Researcher: What surface does this binder cover?

Modeller: A mostly helical face of a DUF5082 domain-containing protein from Clonostachys, where aromatic side chains lie among charged ones. Every structure and outcome we discuss is a prediction, not a measurement.

Researcher: The target sequence is: MASITQLQYTEQRLAEEIQTTENTMAESVRRRKKLNEDFWPRYAQMGRHTDAAQQAKQQFQDDLHRMIEVEVLMKKRKTKLDAELANVRIQLDFLQ

The starting binder, a nanobody, is: EVQLVESGGGLVQAGGSLRLSCVASGIILFKAAMAWYRQPPGNERDWVATIDLDMISYADSVKGRFTVSRDNAKNTLYLQMNSLEPEDTATYYCWDDDKKIWGQGTLVTVSS

Structure prediction before any mutation:
Amino acid sequence: MASITQLQYTEQRLAEEIQTTENTMAESVRRRKKLNEDFWPRYAQMGRHTDAAQQAKQQFQDDLHRMIEVEVLMKKRKTKLDAELANVRIQLDFLQ
Amino acid sequence: EVQLVESGGGLVQAGGSLRLSCVASGIILFKAAMAWYRQPPGNERDWVATIDLDMISYADSVKGRFTVSRDNAKNTLYLQMNSLEPEDTATYYCWDDDKKIWGQGTLVTVSS
């Protein structure tokens, strides 16, 4: 049975991990949007039918897909952390 | 067969607004990189904006004045054009950048 002190420490740790996860996700979204904003004007100037433009588009789409996959995993992690924090807070409310 | 059909063009006074539509068939718009281009009289087609997934990018000349949106239920792409200027006069085209298919175009004329 966890003590109030152990639960308070766990609560603080989970809150910090949630904040770090949220900040990391927000930065990834910002970088992905910037990548998108910079790509399409450059692509338009390359001539949309050239081999160079198609290779650049493929690389861009691959990079985007990788970033989105990581963001999905971070969202899944945050969902687990939110549930753990809620449970710890319920336990603290019961003991206090 | 993929078809893109633009509509909503017309004559408008400088400072006015107009909304263009592009109705797609044979593709699912939200799965494609879709773009608006425009061709001023006697000139080449210029890139205006692209939407891929839900991320949108605009040419510098239209930022803040034009807005792209999409209605997935109607499979329709929109271009809201505000604060129109005579230099916006052009035939506007919808473009599927994945399949490399153009629409027929819709003419926008902005009078001073």

Numbering runs sequentially along each chain, not by an antibody scheme. In the binder's CDR3, Asp97 hydrogen-bonds to the target's Tyr43 and holds its Lys57 through a salt bridge and a backbone hydrogen bond. Is binding tighter or looser after D97E?

Modeller: Much looser, as predicted, with no reliable placement of the binder. Glutamate keeps the charge but adds a carbon, and this starting interface may be unable to absorb the extra length. The starting design remains the parent, the best so far on which each change is made.

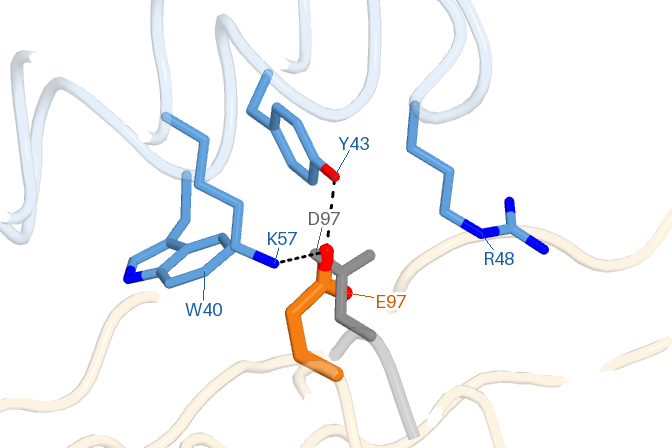
D97E, with the old side chain in gray, the new one in orange, and target residues Trp40, Tyr43, Arg48 and Lys57 in blue. Here and below, any dashes link polar atoms that lie close in one sampled model; the discussion ignores those that don't recur across predictions.

Researcher: Ile56 in CDR2 only grazes the target's Asn36. Does I56T weaken or strengthen the grip?

Modeller: It strengthens the predicted grip, and this design becomes the parent. Thr56 hydrogen-bonds to Asn36 through its backbone, and the binder's Asp54 gains a salt bridge to the target's Arg32. The binder's Asp52 leaves the target's Trp40, and its Lys100 loses a hydrogen bond to the target's Arg48 backbone. Since the new bonds don't involve the threonine side chain, I infer that the loop settles differently.

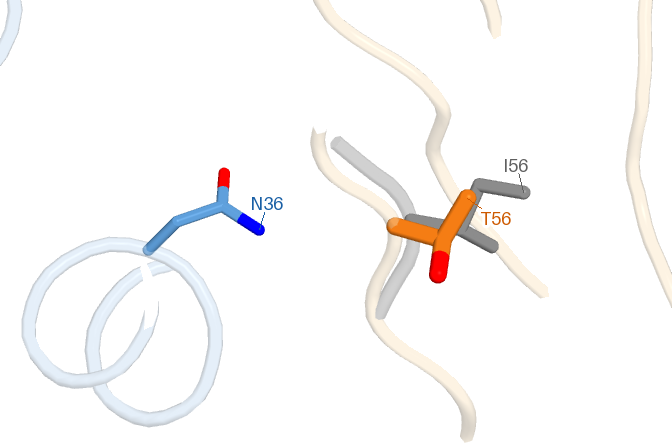
I56T beside the target's Asn36.

Researcher: In this parent, Asp97 still holds the target's Tyr43 and Lys57. Is the D97E design a weaker or stronger partner here?

Modeller: Apparently neither, in the prediction, so the parent stays. Glu97 keeps the Tyr43 hydrogen bond and Lys57 salt bridge, and rests against the target's Trp40. However, the binder's Asp98 loses its bridge to Lys57, and its Lys100 stops bonding to Tyr43. Gains and losses may cancel. The cost of a change can depend on the rest of the binder.

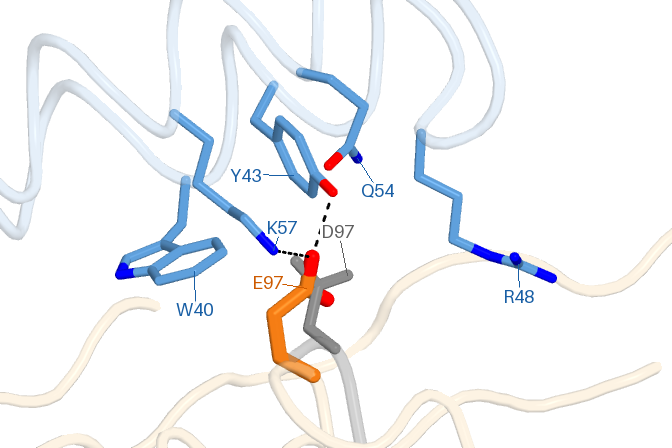
D97E among the target's Trp40, Tyr43, Arg48, Gln54 and Lys57.

Researcher: Next door, Asp98 forms a salt bridge with the target's Lys57. Does D98S improve recognition?

Modeller: No, predicted recognition worsens sharply. Ser98 makes no lasting contact with the target. A short, neutral side chain cannot replace the charge pairing, which suggests that Lys57 is best met by a cluster of acids.

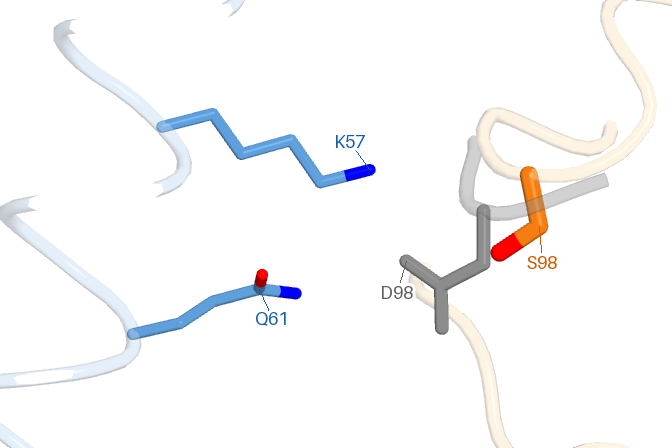
D98S near the target's Lys57 and Gln61.

Researcher: Back in CDR2, Asp54 pairs with the target's Arg32. Where does D54H belong: stronger binder, weaker binder or no change?

Modeller: Weaker binder, by a wide predicted margin. His54 finds no stable contact, and the return of the binder's Asp52 to the target's Trp40 does not compensate. Histidine carries no negative charge, so it probably offers this basic patch little.

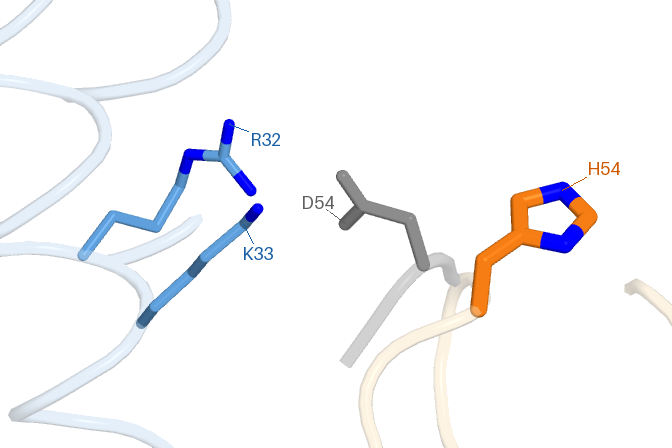
D54H near the target's Arg32 and Lys33.

Researcher: The binder's Ser57 hydrogen-bonds to the backbone of the target's Glu37 and lies against its Trp40. Tighter or looser after S57Q?

Modeller: Far looser in the model, which settles on no convincing complex. Serine reaches the target's main chain from close range, and the longer glutamine probably cannot fit that space.

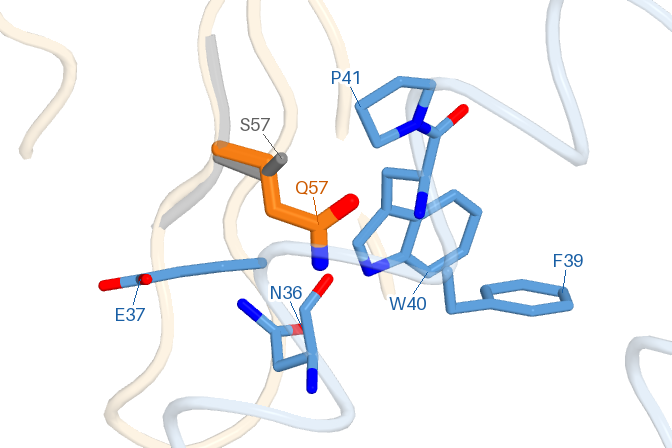
S57Q laid onto the parent's pose, with the target's Asn36, Glu37, Phe39, Trp40 and Pro41.

Researcher: Ala33 in CDR1 also touches the target's Trp40. What does A33I do to the grip?

Modeller: It strengthens the modelled grip, so A33I joins I56T in the parent. Ile33 still contacts Trp40, and the binder's framework Tyr37 now meets the target's Arg48, while its Lys100 loses the hydrogen bond to the target's Tyr43. A larger hydrocarbon side chain plausibly covers the tryptophan ring better than a methyl group does.

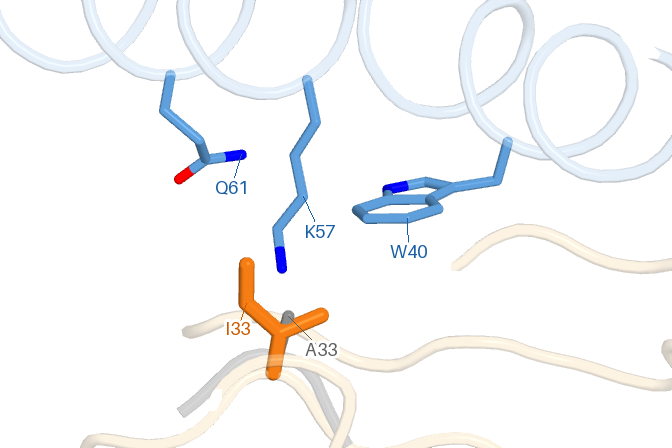
A33I with the target's Trp40, Lys57 and Gln61.

Researcher: The binder's Asp54 now pairs with the target's Lys33 as well as Arg32. Does D54F make a weaker or stronger partner?

Modeller: Much weaker, it appears from the prediction. The binder adopts a different pose, with Phe54 against the target's Met25, Val29, Ile68, Glu71, Val72 and Lys75. The ring finds hydrophobic company, but losing the acid probably removes an anchor for the original arrangement.

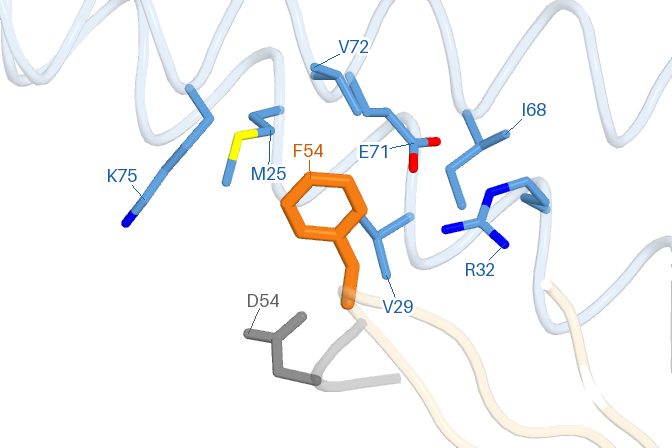
D54F, with the old binder laid onto the new pose, near the target's Met25, Val29, Arg32, Ile68, Glu71, Val72 and Lys75.

Researcher: Leu53 in CDR2 just brushes the target's Ile68. Is the target better recognized after L53P?

Modeller: No, computed recognition is far worse, and the binder's position becomes uncertain. So light a contact hardly explains that. Proline restricts the backbone and removes its amide hydrogen, so it may distort the loop that presents the binder's Asp54 and Met55.

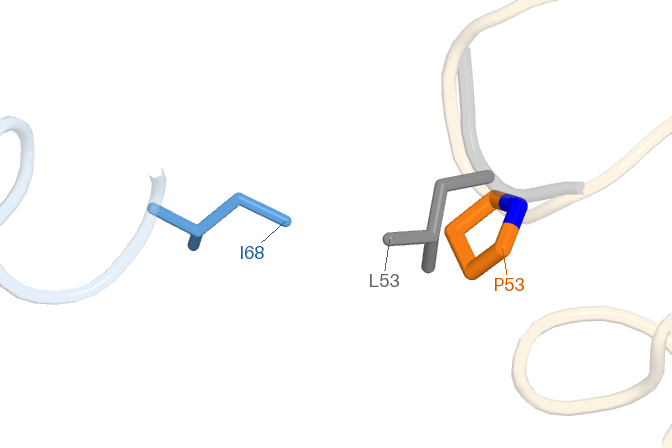
L53P laid onto the parent's pose, beside the target's Ile68.

Researcher: Return to the binder's Asp97, bonded to the target's Tyr43 and Lys57. Is D97N stronger, weaker or no change?

Modeller: A far weaker binder, by prediction, with no trustworthy pose. Asparagine has nearly the shape of aspartate but cannot form a salt bridge. Given that glutamate is tolerated in one parent and not another, charge seems necessary here, though not always sufficient.

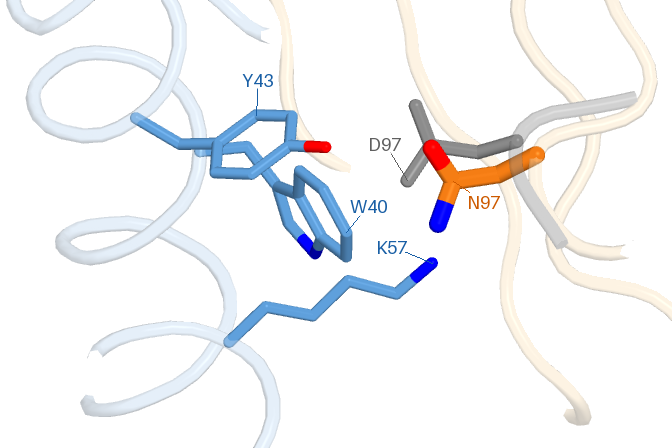
D97N laid onto the parent's pose, with the target's Trp40, Tyr43 and Lys57.

Researcher: Met55 in CDR2 lies against the target's Arg32, Lys33, Asn36 and Leu64. Is binding tighter or looser with M55N?

Modeller: It is predicted to be much looser, and no dependable complex emerges. Methionine is long and flexible, able to touch both leucine and the hydrocarbon stems of basic residues. A short, polar amide probably cannot fill that role.

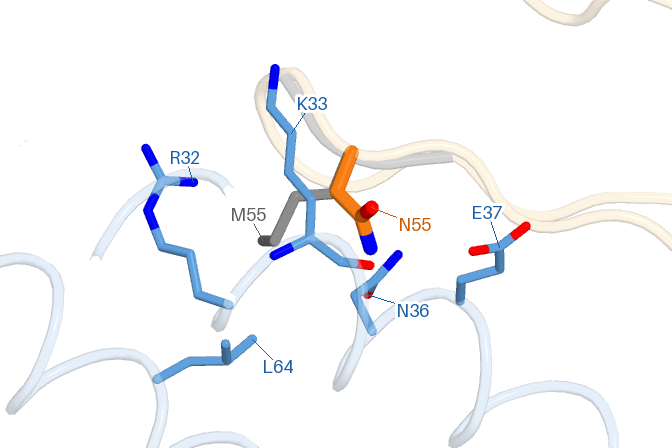
M55N laid onto the parent's pose, among the target's Arg32, Lys33, Asn36, Glu37 and Leu64.

Researcher: Lys100 in CDR3 currently hydrogen-bonds to the target's Gln54, but sits near the like charge of its Lys57. Does K100Y weaken or strengthen the hold?

Modeller: It greatly weakens the predicted hold. Tyr100 rests on the target's His49, while the binder's Asp97 gains contact with the target's Trp40 and loses both its hydrogen bond and its packing with Tyr43. Disturbing that neighbour may cost more than relieving the repulsion saves.

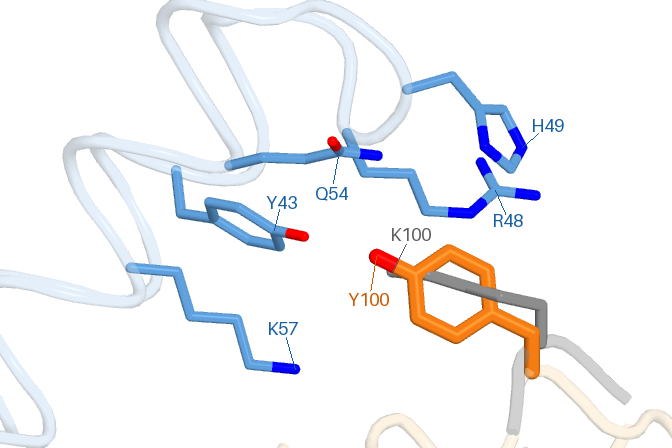
K100Y with the target's Tyr43, Arg48, His49, Gln54 and Lys57.

Researcher: Take the binder's Asp54 again, paired with the target's Arg32 and Lys33. Is the D54P design a weaker or stronger partner?

Modeller: Far weaker, it appears, as the model cannot place it with confidence. Proline may strain the loop, but histidine and phenylalanine also fare badly here, so the missing negative charge is the simplest shared explanation.

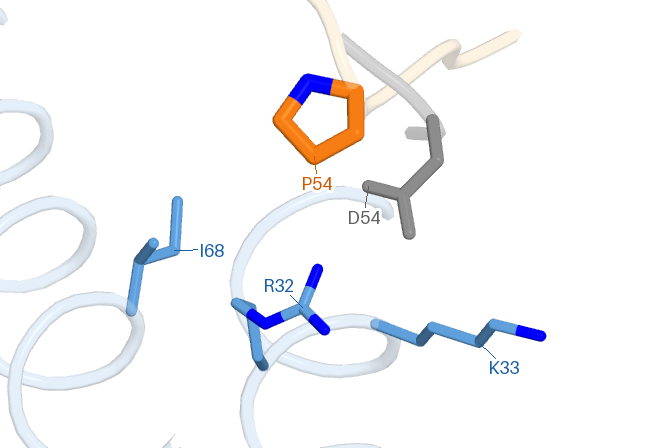
D54P laid onto the parent's pose, near the target's Arg32, Lys33 and Ile68.

Researcher: Asp52 in CDR2 makes only glancing contact with the target's Gln61 and Leu64. Does D52V improve recognition?

Modeller: No, predicted recognition is essentially unaffected, and the parent keeps aspartate. Val52 touches the target's Trp40. This acid seems dispensable, perhaps because it has no salt bridge to lose, and a small hydrophobic replacement adds little.

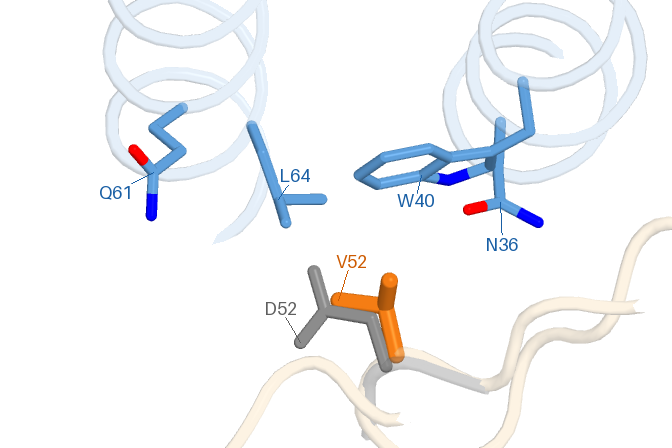
D52V with the target's Asn36, Trp40, Gln61 and Leu64.

Researcher: Thr50 in CDR2 sits against the target's Trp40. Which bin does T50F fall in: stronger, weaker or no change?

Modeller: Weaker binder, with a large predicted loss. Phe50 touches the target's Trp40 and Tyr43, and the binder's Lys100 regains hydrogen bonds to Tyr43 and the Arg48 backbone. But the binder's Tyr37 leaves the target's Arg48, and its Ser57 no longer packs against the target's Glu37. The contacts alone don't explain so large a drop, though the ring may wedge into an already snug region.

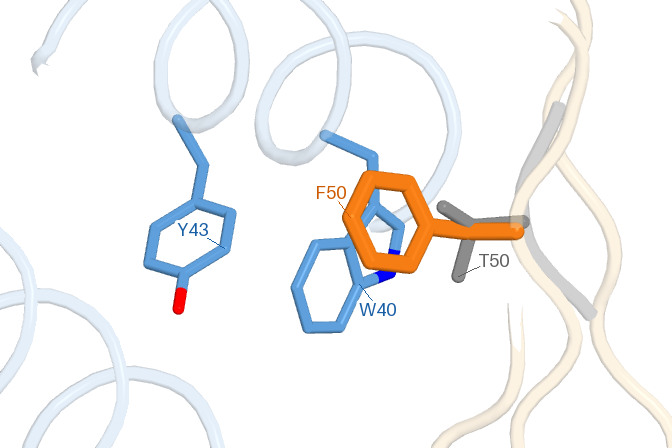
T50F beside the target's Trp40 and Tyr43.

Researcher: The binder's Met55 still spans the target's Arg32, Lys33, Asn36 and Leu64. Tighter or looser after M55T?

Modeller: Much looser in the prediction, without a credible pose. Threonine, like asparagine, is shorter and more polar than methionine. Together they suggest that this position needs reach and a nonpolar surface.

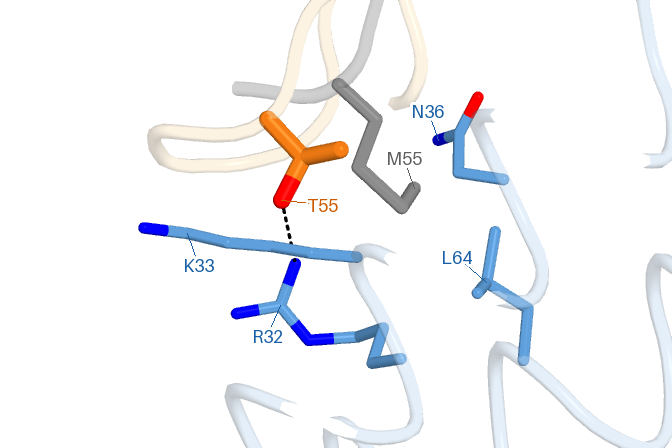
M55T laid onto the parent's pose, among the target's Arg32, Lys33, Asn36 and Leu64.

Researcher: The binder's Asp52 still only skims the target's Gln61 and Leu64. Does D52W weaken or strengthen the grip?

Modeller: It strengthens the predicted grip, and the change is kept. Trp52 lies against the target's Phe60, Gln61, Leu64 and His65, although the binder's Lys100 loses its hydrogen bond to the target's Gln54. Since valine makes no real difference, the benefit probably comes from a broad ring reaching a partly hydrophobic patch, more than from removing the charge.

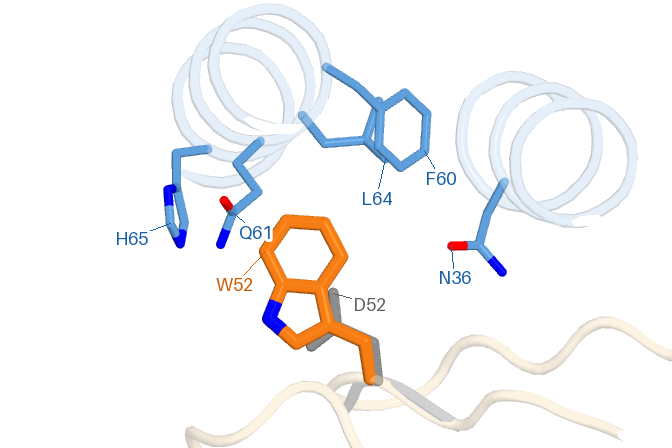
D52W with the target's Asn36, Phe60, Gln61, Leu64 and His65.

Researcher: Which design is best overall?

Modeller: The one carrying I56T, A33I and D52W. It is predicted to bind far better than the starting nanobody, with a confidently modelled interface.

Its sequence is: EVQLVESGGGLVQAGGSLRLSCVASGIILFKAIMAWYRQPPGNERDWVATIWLDMTSYADSVKGRFTVSRDNAKNTLYLQMNSLEPEDTATYYCWDDDKKIWGQGTLVTVSS

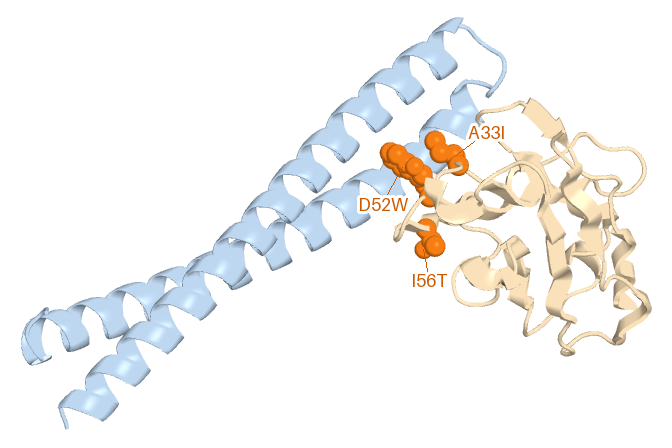
The whole final complex, with the target in pale blue, the binder in pale orange and the side chains that differ from the start as orange spheres.

Researcher: What does this target want from a binder?

Modeller: The predictions favor close packing around the target's Trp40, supplied by the binder's Ile33, Trp47, Thr50 and Ser57. Position 33 benefits from a larger hydrophobic side chain, while 50 and 57 seem best kept small. They also favor a broad aromatic ring at binder position 52, facing the target's Phe60 and Leu64, a long nonpolar side chain at 55, and threonine at 56, whose backbone bonds to the target's Asn36.

Acids flank that core. The binder's Asp54 meets the target's Arg32 and Lys33, and its Asp97 and Asp98 meet the target's Lys57, with Asp97 also bonding to Tyr43. The binder's Trp95 and Trp102 lie against the target's Arg48, though neither is varied here.

The predictions argue against neutralizing those acids, shortening Met55, crowding binder positions 50 and 57, placing proline at 53 or 54, or exchanging Lys100 for tyrosine. They reward added bulk where there seems to be room for it and the charge pairs stay intact.